Side-chain replacements in an antibody Fv directed at a Rieske domain

The target was a bacterial Rieske 2Fe-2S domain-containing protein.

Target sequence: MAAPLPLLLCRLDELADGAARGFDPAGCGQDSILMVRQGTHLYGYRDLCPHYGDTPMAWRRHAYLNADGTHIVCAAHGALFEIDSGACVRGPCLGQALTPIALTVDASGNVLLTSD

Starting Fv, numbered sequentially along each chain: VH: DVQLQESGPSLVKPSQTLSLTCSVTGDYVEFLPFSWIRKFPGNRLEYMGYVDVEENTEYNPSLKSRISITRDTSKNQYYLDLNSVTTEDTATYYCANLMLEYWGQGTLVTVSA VL: DIVLTQSPATLSVTPGNSVSLSCRASQSIESNLHWYQQKSHESPRLLIKYASTRVSGIPSRFSGSGSGTDFTLSINSVETEDFGMYFCQQSYGFPPTFGGGTKLEIK

A model of the two together, with the target as the first chain:
């Protein structure tokens, strides 16, 4: 089941600077999108590790970042990804990247999924 | 496939440090974070903590001053140290990957005088 | 910590019959609930992840359902190899926690 677009995911002020969060817009019972906030910038990616293409990134709810908050991490395989590009910089996914998703923040501070 | 095996002493005296080793084989295991879990008599399971590829750790608050989890990635070995044990630490100890999909066979550690 | 309460503690069943095992969380954990089987002298075996997703290689007679606080593991037409302990585990918060288990035994 696909949700109609654009879809409200959250408000920007509900996601702390430097935090990450998952979303399940299709209501499937498992997050399919991860989002990371850096200041006023948001970076969204599919919650799938590119190593095998079907492995969720987080082992517990919203746990997408390494300990110092500098990289997105795949809990299943330990790969590290740049937050702002999704490029793998360490681990079994070198040469691959997370799949970006289109997010927009409107004038009222709503975070919208605009394509999936 | 990932395979894990625990090793260490089966008997530890109260007040000593319980030290266990997890040896891991499989594809890409040097990149994996690993956890320790224990099962008490009576079938109660307790997550103890993990160590990740950057050697960061997070521990169950119930154990925080007594537990240390470390790794030697060159050997694919992961270590549990639990200080100041009592008979209440008698349990079967398991290592597993962070997502708890692959478990070792477990090793029973008895704490007794 | 998030408490998971499993019931019943023991479930006796004749092979061929179907059973349901319950796991209730002390707060909503959405669908972050996983089911394990542990037979005597074996390590835990992951059966169902994220409430309802069967792990590759797990027989189709195992299924999971529920969200929020109430979760069910169903075993349709129990086989003799299914007897043992079943645990639920949550991955919503840290530390991950486990239920107290349900023992499935032959009637």
């Amino acid at each position: 089941m696909a949700a109609p677009l654009p879809l409200l995911l959250c408000r920007l002020d509900e996601l702390a600077d430097g935090a990450a969060r998952g979303f399940d817009p299709a209501g499937c019972g498992q997050d399919s999108i991860l989002m990371v906030r850096q200041g006023t910038h948001l970076y969204g990616y599919r919650d799938l590790c590119p190593h095998y293409g079907d492995t969720p990134m987080a082992w517990r709810r919203h746990a997408y970042l390494n300990a110092d908050g500098t990289h997105i991490v795949c809990a299943a395989h330990g790969a590290l990804f740049e937050i702002d590009s999704g490029a793998c910089v360490r681990g079994p996914c070198l040469g691959q990247a997370l799949t970006p998703i289109a997010l927009t923040v409107d004038a009222s501070g709503n975070v919208l999924l605009t394509s999936d | 496939d990932v395979q894990l095996q625990e090793s260490g002493p089966s008997l530890v005296k109260p007040s000593q440090t319980l030290s266990l080793t997890c040896s891991v084989t499989g594809d890409y295991v040097e990149f994996l974070p690993f956890s320790w879990i224990r099962k008490f008599p009576g079938n109660r399971l307790e997550y103890m903590g993990y160590v990740d590829v950057e050697e960061n750790t997070e521990y169950n608050p119930s154990l925080k001053s007594r537990i240390s989890i470390t790794r030697d990635t060159s050997k694919n070995q992961y270590y549990l140290d639990l200080n100041s044990v009592t008979t209440e630490d008698t349990a079967t100890y398991y290592c597993a990957n962070l997502m708890l999909e692959y478990w070792g066979q477990g090793t029973l550690v008895t704490v007794s005088a | 910590d998030i408490v998971l309460t499993q019931s019943p503690a023991t479930l006796s069943v004749t092979p061929g019959n179907s059973v349901s095992l319950s796991c209730r969380a002390s707060q909503s954990i959405e669908s972050n609930l996983h089911w394990y089987q542990q037979k005597s002298h074996e390590s835990p075996r992951l059966l169902i992840k994220y409430a309802s997703t069967r792990v590759s290689g797990i027989p189709s007679r195992f299924s999971g359902s529920g969200s929020g606080t109430d979760f069910t593991l169903s075993i349709n037409s129990v086989e003799t190899e299914d007897f043992g302990m079943y645990f639920c585990q949550q991955s919503y918060g840290f530390p991950p926690t486990f239920g107290g288990g349900t023992k499935l035994e032959i009637k």

All structures and outcomes were computational predictions, and nothing was measured in the laboratory.

Design 1. VH Y28T was combined with VL S91R. VH Tyr28 had rested against target His51 and Pro92, while VL Ser91 shared a backbone hydrogen bond with target Arg61. In the prediction, the variant looked like a better binder than the starting Fv, and it became the baseline. Thr28 retained only Pro92. Arg91 lost the Arg61 bond but lay against target Trp59 and hydrogen-bonded to its backbone. This plausibly helped, although neither replacement was tested alone.

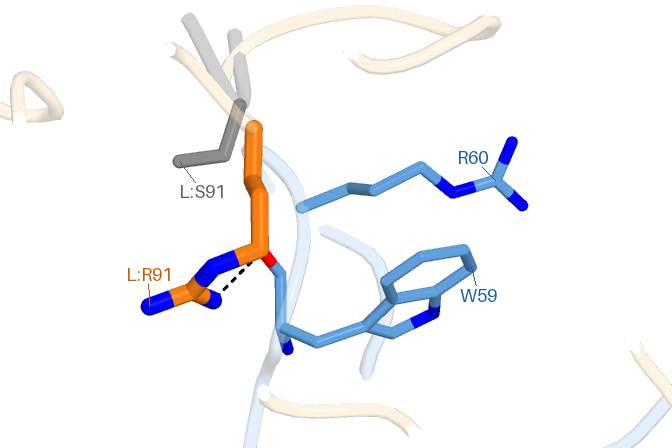
VL S91R near target Trp59 and Arg60, with the old side chain gray, the new one orange and target residues blue. Throughout, dashed lines are the polar contacts of just the one model drawn; the text counts only contacts that most of the models share.

Design 2. VL N32W replaced a CDR-L1 asparagine that only grazed target Trp59. Given this replacement, the variant was expected to far surpass the baseline in binding, and it was carried forward. Trp32 spanned target Trp59, Arg60 and Arg61, its broad indole probably filling underused space beside these aromatic and cationic side chains. VL Arg91 also regained the Arg61 backbone bond, and VL Glu30 no longer sat close to the like-charged target Asp31.

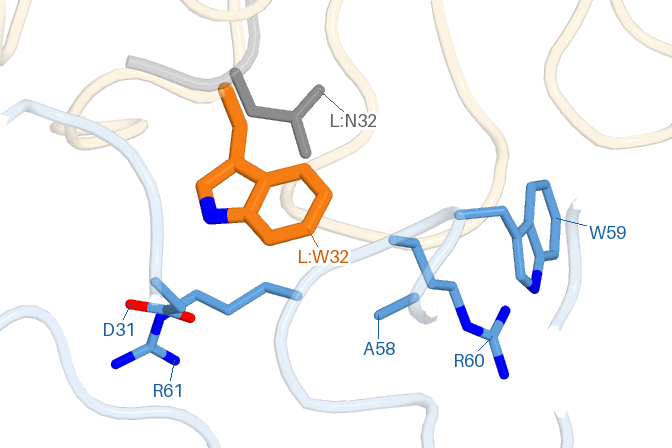
VL N32W with target Asp31 and Ala58 through Arg61.

Design 3. VH L98V shortened a CDR-H3 leucine that contacted target Trp59 and Ala75. The replacement did not alter predicted affinity appreciably and was not kept. Val98 reached both residues, suggesting that a smaller aliphatic side chain sufficed.

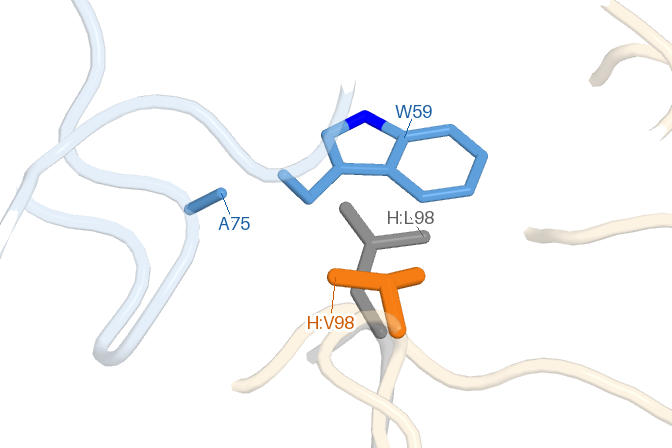
VH L98V with target Trp59 and Ala75.

Design 4. VH V53Q and VH N56D were made together in CDR-H2. Val53 had only brushed target Gly78 and Arg90, and Asn56 lay against target Ala67. The computed comparison with the baseline came out better, and both were adopted. Gln53 settled against Gly78 and hydrogen-bonded to its backbone, Asp56 stayed on Ala67, and VH Leu98 lost contact with target Ala75. Glutamine's longer, polar side chain may have helped, but the two contributions were not separated.

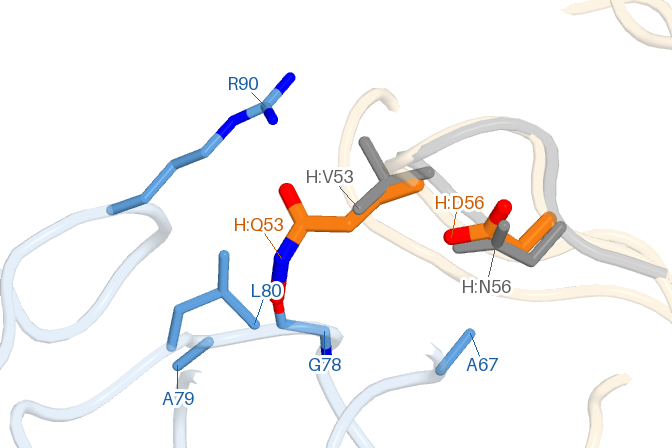
VH V53Q and N56D with target Ala67, Gly78, Leu80 and Arg90.

Design 5. VH F31A removed a CDR-H1 ring that covered target Gly78, Gly91 and Pro92. As modelled, the variant looked like neither a better nor a worse binder, and the baseline stood. Ala31 merely skimmed target His77, and VH Gln53 lost its Gly78 hydrogen bond. New contacts, from VH Pro33 to target Gly78 and from Gln53 to target Leu80, may have compensated.

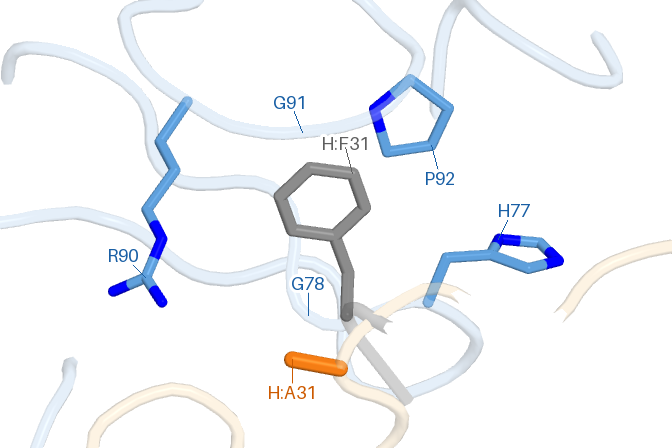
VH F31A with target His77, Gly78, Gly91 and Pro92.

Design 6. VH E55G accompanied VH L98I. Glu55 had no persistent target contact, whereas Leu98 leaned on target Trp59. Given these replacements, the variant was expected to roughly equal the baseline, and neither was kept. Gly55 also made no lasting contact, while Ile98 touched target Trp59 and Ala75, apparently serving as leucine had. VH Gln53 again lost its Gly78 bond and met target Leu80.

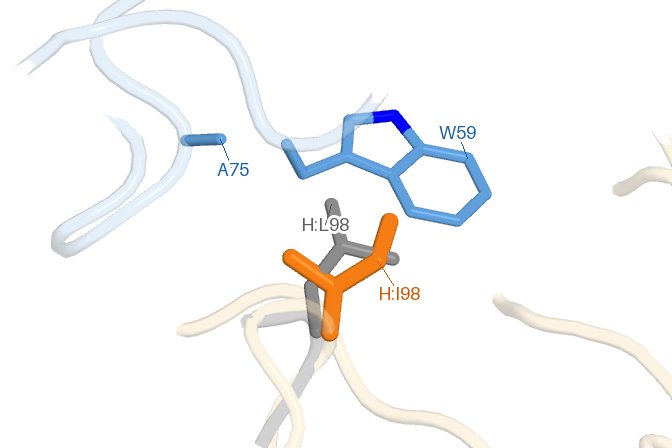
VH L98I with target Trp59 and Ala75.

Design 7. VH L98W was paired with VL R91E. Both original residues contacted target Trp59, and Arg91 also hydrogen-bonded to the backbones of target Trp59 and Arg61. The pair greatly decreased predicted affinity and was discarded. Trp98 touched target Ala75 instead of Trp59, although Glu91 still hydrogen-bonded to Trp59 and Arg61. Target Trp59 lost VH Tyr47 and Tyr50 and met VL His34 and Lys49, suggesting displacement from its pocket. Added bulk, reversed charge or both could have been responsible.

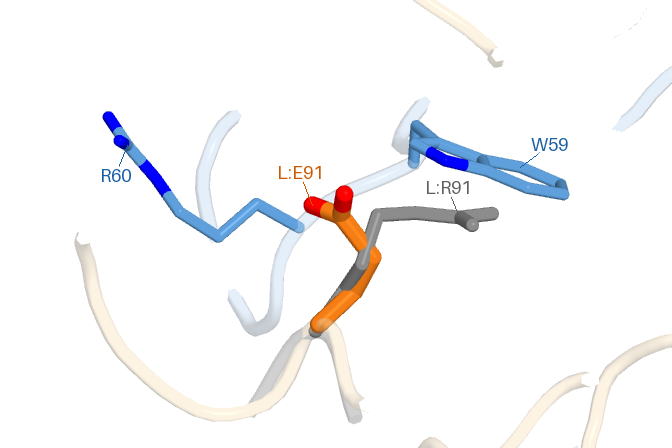
VL R91E with target Trp59 and Arg60.

Design 8. VH E55G was combined with VH M99R. Glu55 lacked a stable partner, and Met99 in CDR-H3 lay across target Ala58, Trp59, Ala75 and Ala76. Predicted binding was about equivalent to that of the baseline, which was retained. Arg99 kept all but Ala58 and hydrogen-bonded to the backbone of target Pro56, its long aliphatic stem probably standing in for methionine. Elsewhere, VH Phe31 lost target Pro92 and VH Gln53 lost its Gly78 bond.

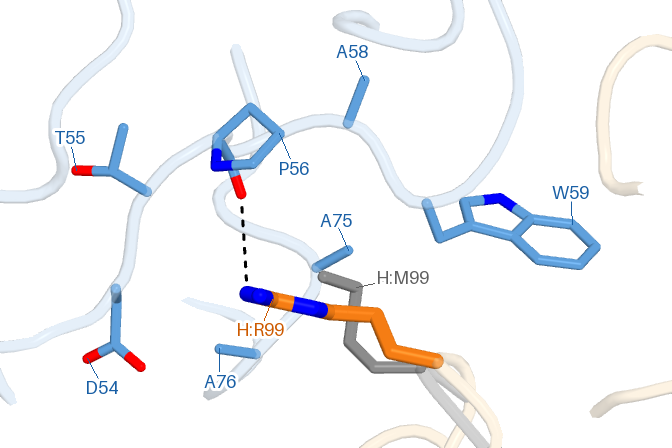
VH M99R with target Pro56, Ala58, Trp59, Ala75 and Ala76.

Design 9. VH L32W and VH L98F enlarged leucines that contacted target His77 and Trp59, respectively. The variant looked like a far worse binder than the baseline in the prediction and was dropped. Trp32 still touched His77, and Phe98 touched Trp59 and target Ala75, so the contacts did not explain the decline. Crowding by either ring was a possible cause.

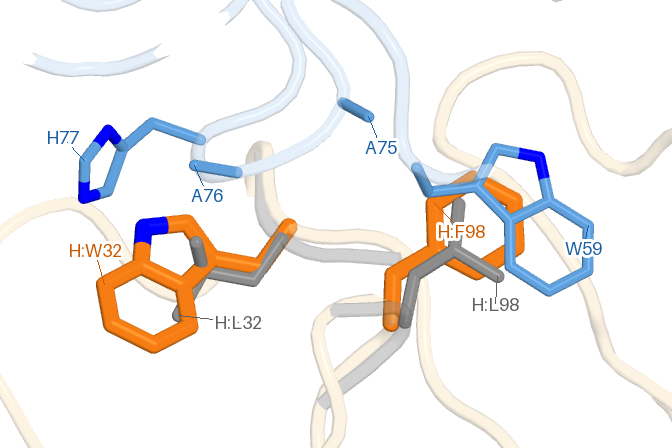
VH L32W and L98F with target Trp59, Ala75, Ala76 and His77.

Design 10. VH E55G was joined by VL G93D. Glu55 made no consistent contact, and Gly93 in CDR-L3 scarcely reached target Arg60. With these replacements, the variant was expected to bind about as well as the baseline, which stayed unchanged. Asp93 formed no salt bridge with Arg60, and Gly55 remained unengaged, so both positions appeared peripheral. As in the other E55G designs, VH Gln53 exchanged its Gly78 bond for contact with target Leu80.

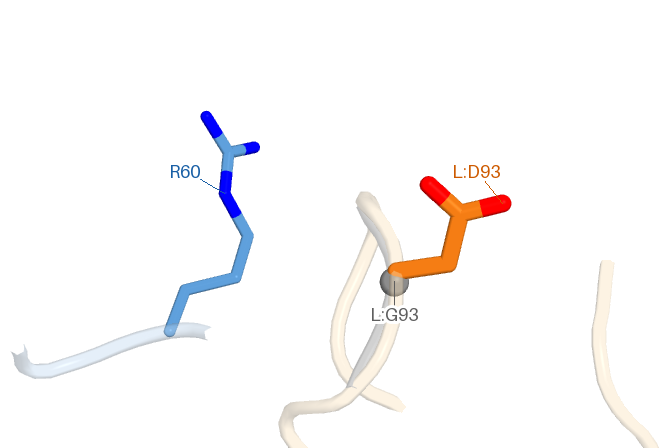
VL G93D with target Arg60.

Design 11. VH L98I was made alone, at the leucine adjoining target Trp59. It left predicted affinity essentially unaltered and was not adopted. Ile98 contacted target Trp59 and Ala75, as valine had, consistent with a site that accepted several branched aliphatic residues.

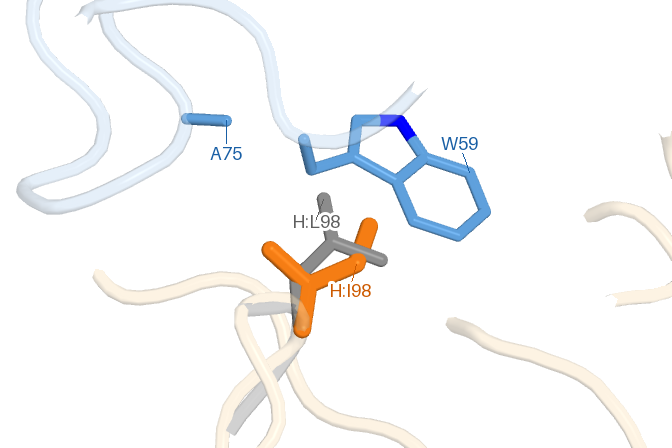
VH L98I with target Trp59 and Ala75.

Design 12. VL Y50L was paired with VL R91V. Tyr50 in CDR-L2 lay against target Gln30, and Arg91 engaged target Trp59 and the Arg61 backbone. The computed result was about level with the baseline, and neither replacement was carried forward. Leu50 preserved the Gln30 contact. Val91 kept only the Arg61 backbone bond, and VL Trp32 lost Trp59. The contacts did not explain why these losses were tolerated, but arginine appeared dispensable in this combination.

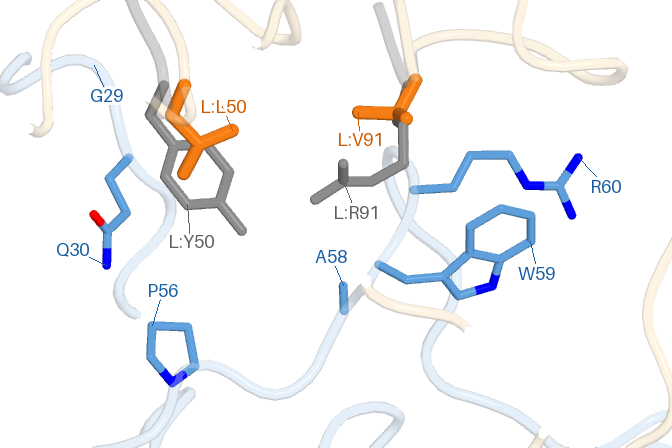
VL Y50L and R91V with target Gln30, Trp59 and Arg60.

Design 13. VL G93D was made alone, at the glycine bordering target Arg60. The modelled variant looked like neither a stronger nor a weaker binder, and the baseline remained. Asp93 still made only marginal contact with Arg60, so a nearby opposite charge seemed insufficient without a close pairing.

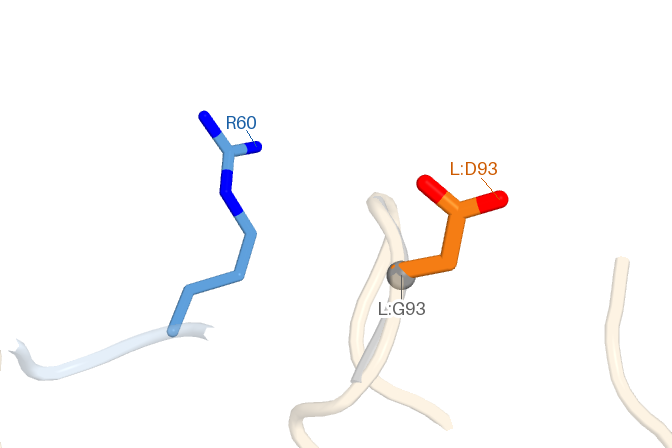
VL G93D with target Arg60.

Design 14. VH D56N and VL R91S restored two starting residues. Asp56 had rested on target Ala67, and Arg91 had engaged target Trp59 and Arg61. Given these reversions, the variant was expected to fall short of the baseline in binding and was set aside. Asn56 kept Ala67. Ser91 retained the Arg61 bond and touched target Arg60, but both it and VL Trp32 were out of contact with Trp59. Because design 12 tolerated similar losses, the cause might have been serine's small, polar side chain or the charge removed at VH 56.

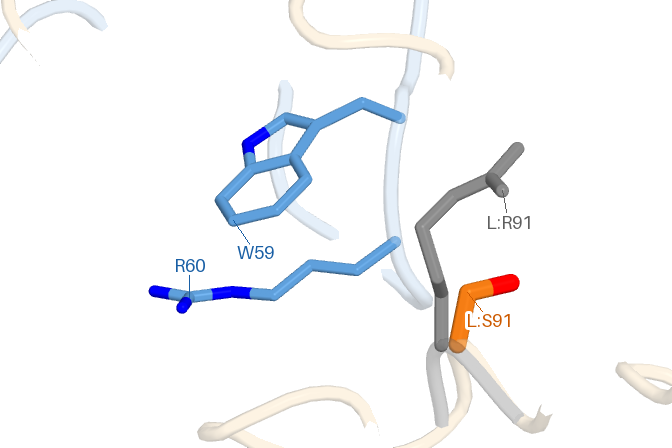
VL R91S with target Trp59 and Arg60.

Design 15. VH L98D put a carboxylate in place of the leucine beside target Trp59. The replacement sharply decreased predicted affinity and was rejected. Asp98 hydrogen-bonded to Trp59 through its own backbone, but the leucine's nonpolar contact was gone. As in design 7, Trp59 left VH Tyr47 and Tyr50 for VL His34 and Lys49, and VL Arg91 also lost its bond to Trp59. A charge probably could not be accommodated in this nonpolar pocket.

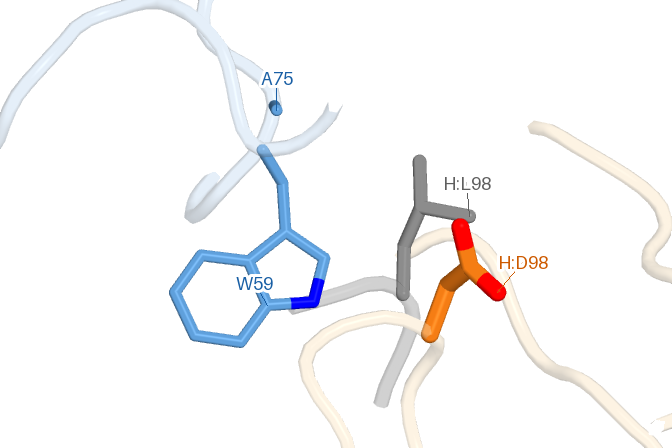
VH L98D with target Trp59 and Ala75.

Design 16. VL W32Y was combined with VL R91Y. Trp32 had spanned target Trp59, Arg60 and Arg61, while Arg91 engaged Trp59 and Arg61. Predicted binding was worse than for the baseline, which was kept. Tyr32 hydrogen-bonded to target Asp31 but retained only Arg61 of the three. Tyr91 touched Arg60 and preserved the Arg61 backbone bond. Reduced coverage by the smaller ring at VL 32 was a plausible cause, although Tyr91 could also have contributed.

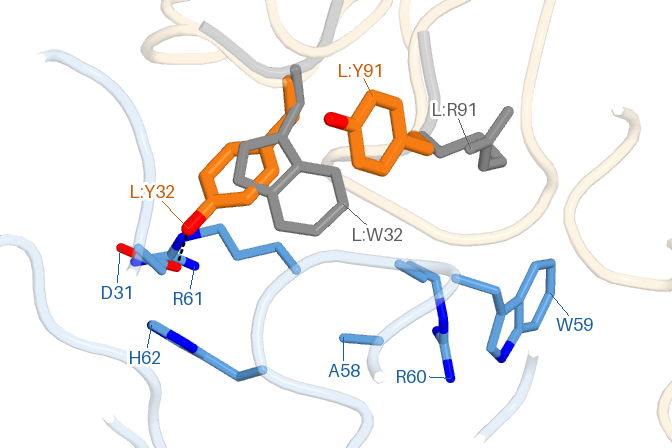
VL W32Y and R91Y with target Asp31, Trp59, Arg60 and Arg61.

The best design overall was design 4, carrying VH Y28T, V53Q and N56D and VL N32W and S91R. Its modelled interface was confident, and it was predicted to bind far better than the starting Fv.

Final Fv: VH: DVQLQESGPSLVKPSQTLSLTCSVTGDTVEFLPFSWIRKFPGNRLEYMGYVDQEEDTEYNPSLKSRISITRDTSKNQYYLDLNSVTTEDTATYYCANLMLEYWGQGTLVTVSA VL: DIVLTQSPATLSVTPGNSVSLSCRASQSIESWLHWYQQKSHESPRLLIKYASTRVSGIPSRFSGSGSGTDFTLSINSVETEDFGMYFCQQRYGFPPTFGGGTKLEIK

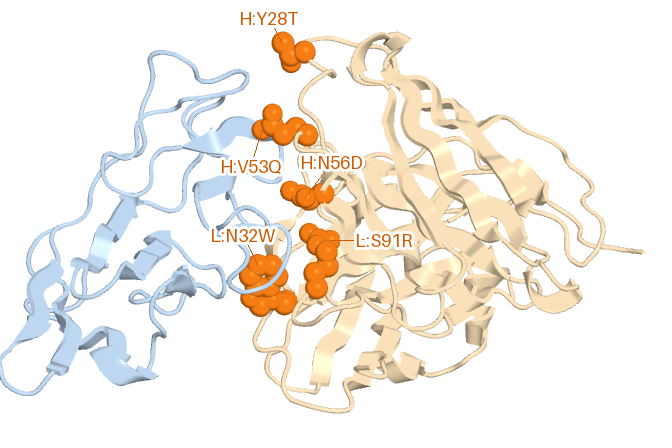
The final complex, with the target pale blue, the binder pale orange and side chains differing from the start as orange spheres.

The predictions favored enclosing target Trp59 between both chains, using VH Tyr47, Tyr50, Leu98 and Met99 and VL Trp32, Arg91, Phe94 and Pro96. Tryptophan at VL 32, covering target Trp59 through Arg61, gave the clearest single gain. VH 98 suited leucine, isoleucine or valine, and VH 99 accepted a long side chain, either methionine or arginine. VL 91 did well with arginine, or with valine alongside VL Leu50, although it was never varied alone.

Around this core, the favored design paired VH Glu58 with target Arg60 and VL Glu30 with target Arg61, and placed VH Gln53, Glu54 and Asp56 at target Gly78, Asn66 and Ala67, respectively. The replacements tried at VH 31, VH 55 and VL 93 mattered little. The predictions argued most directly against aspartate at VH 98. With less certainty, because they occurred in pairs, they also disfavored aromatic rings there, tryptophan at VH 32, tyrosine at VL 32, and glutamate, serine or tyrosine at VL 91.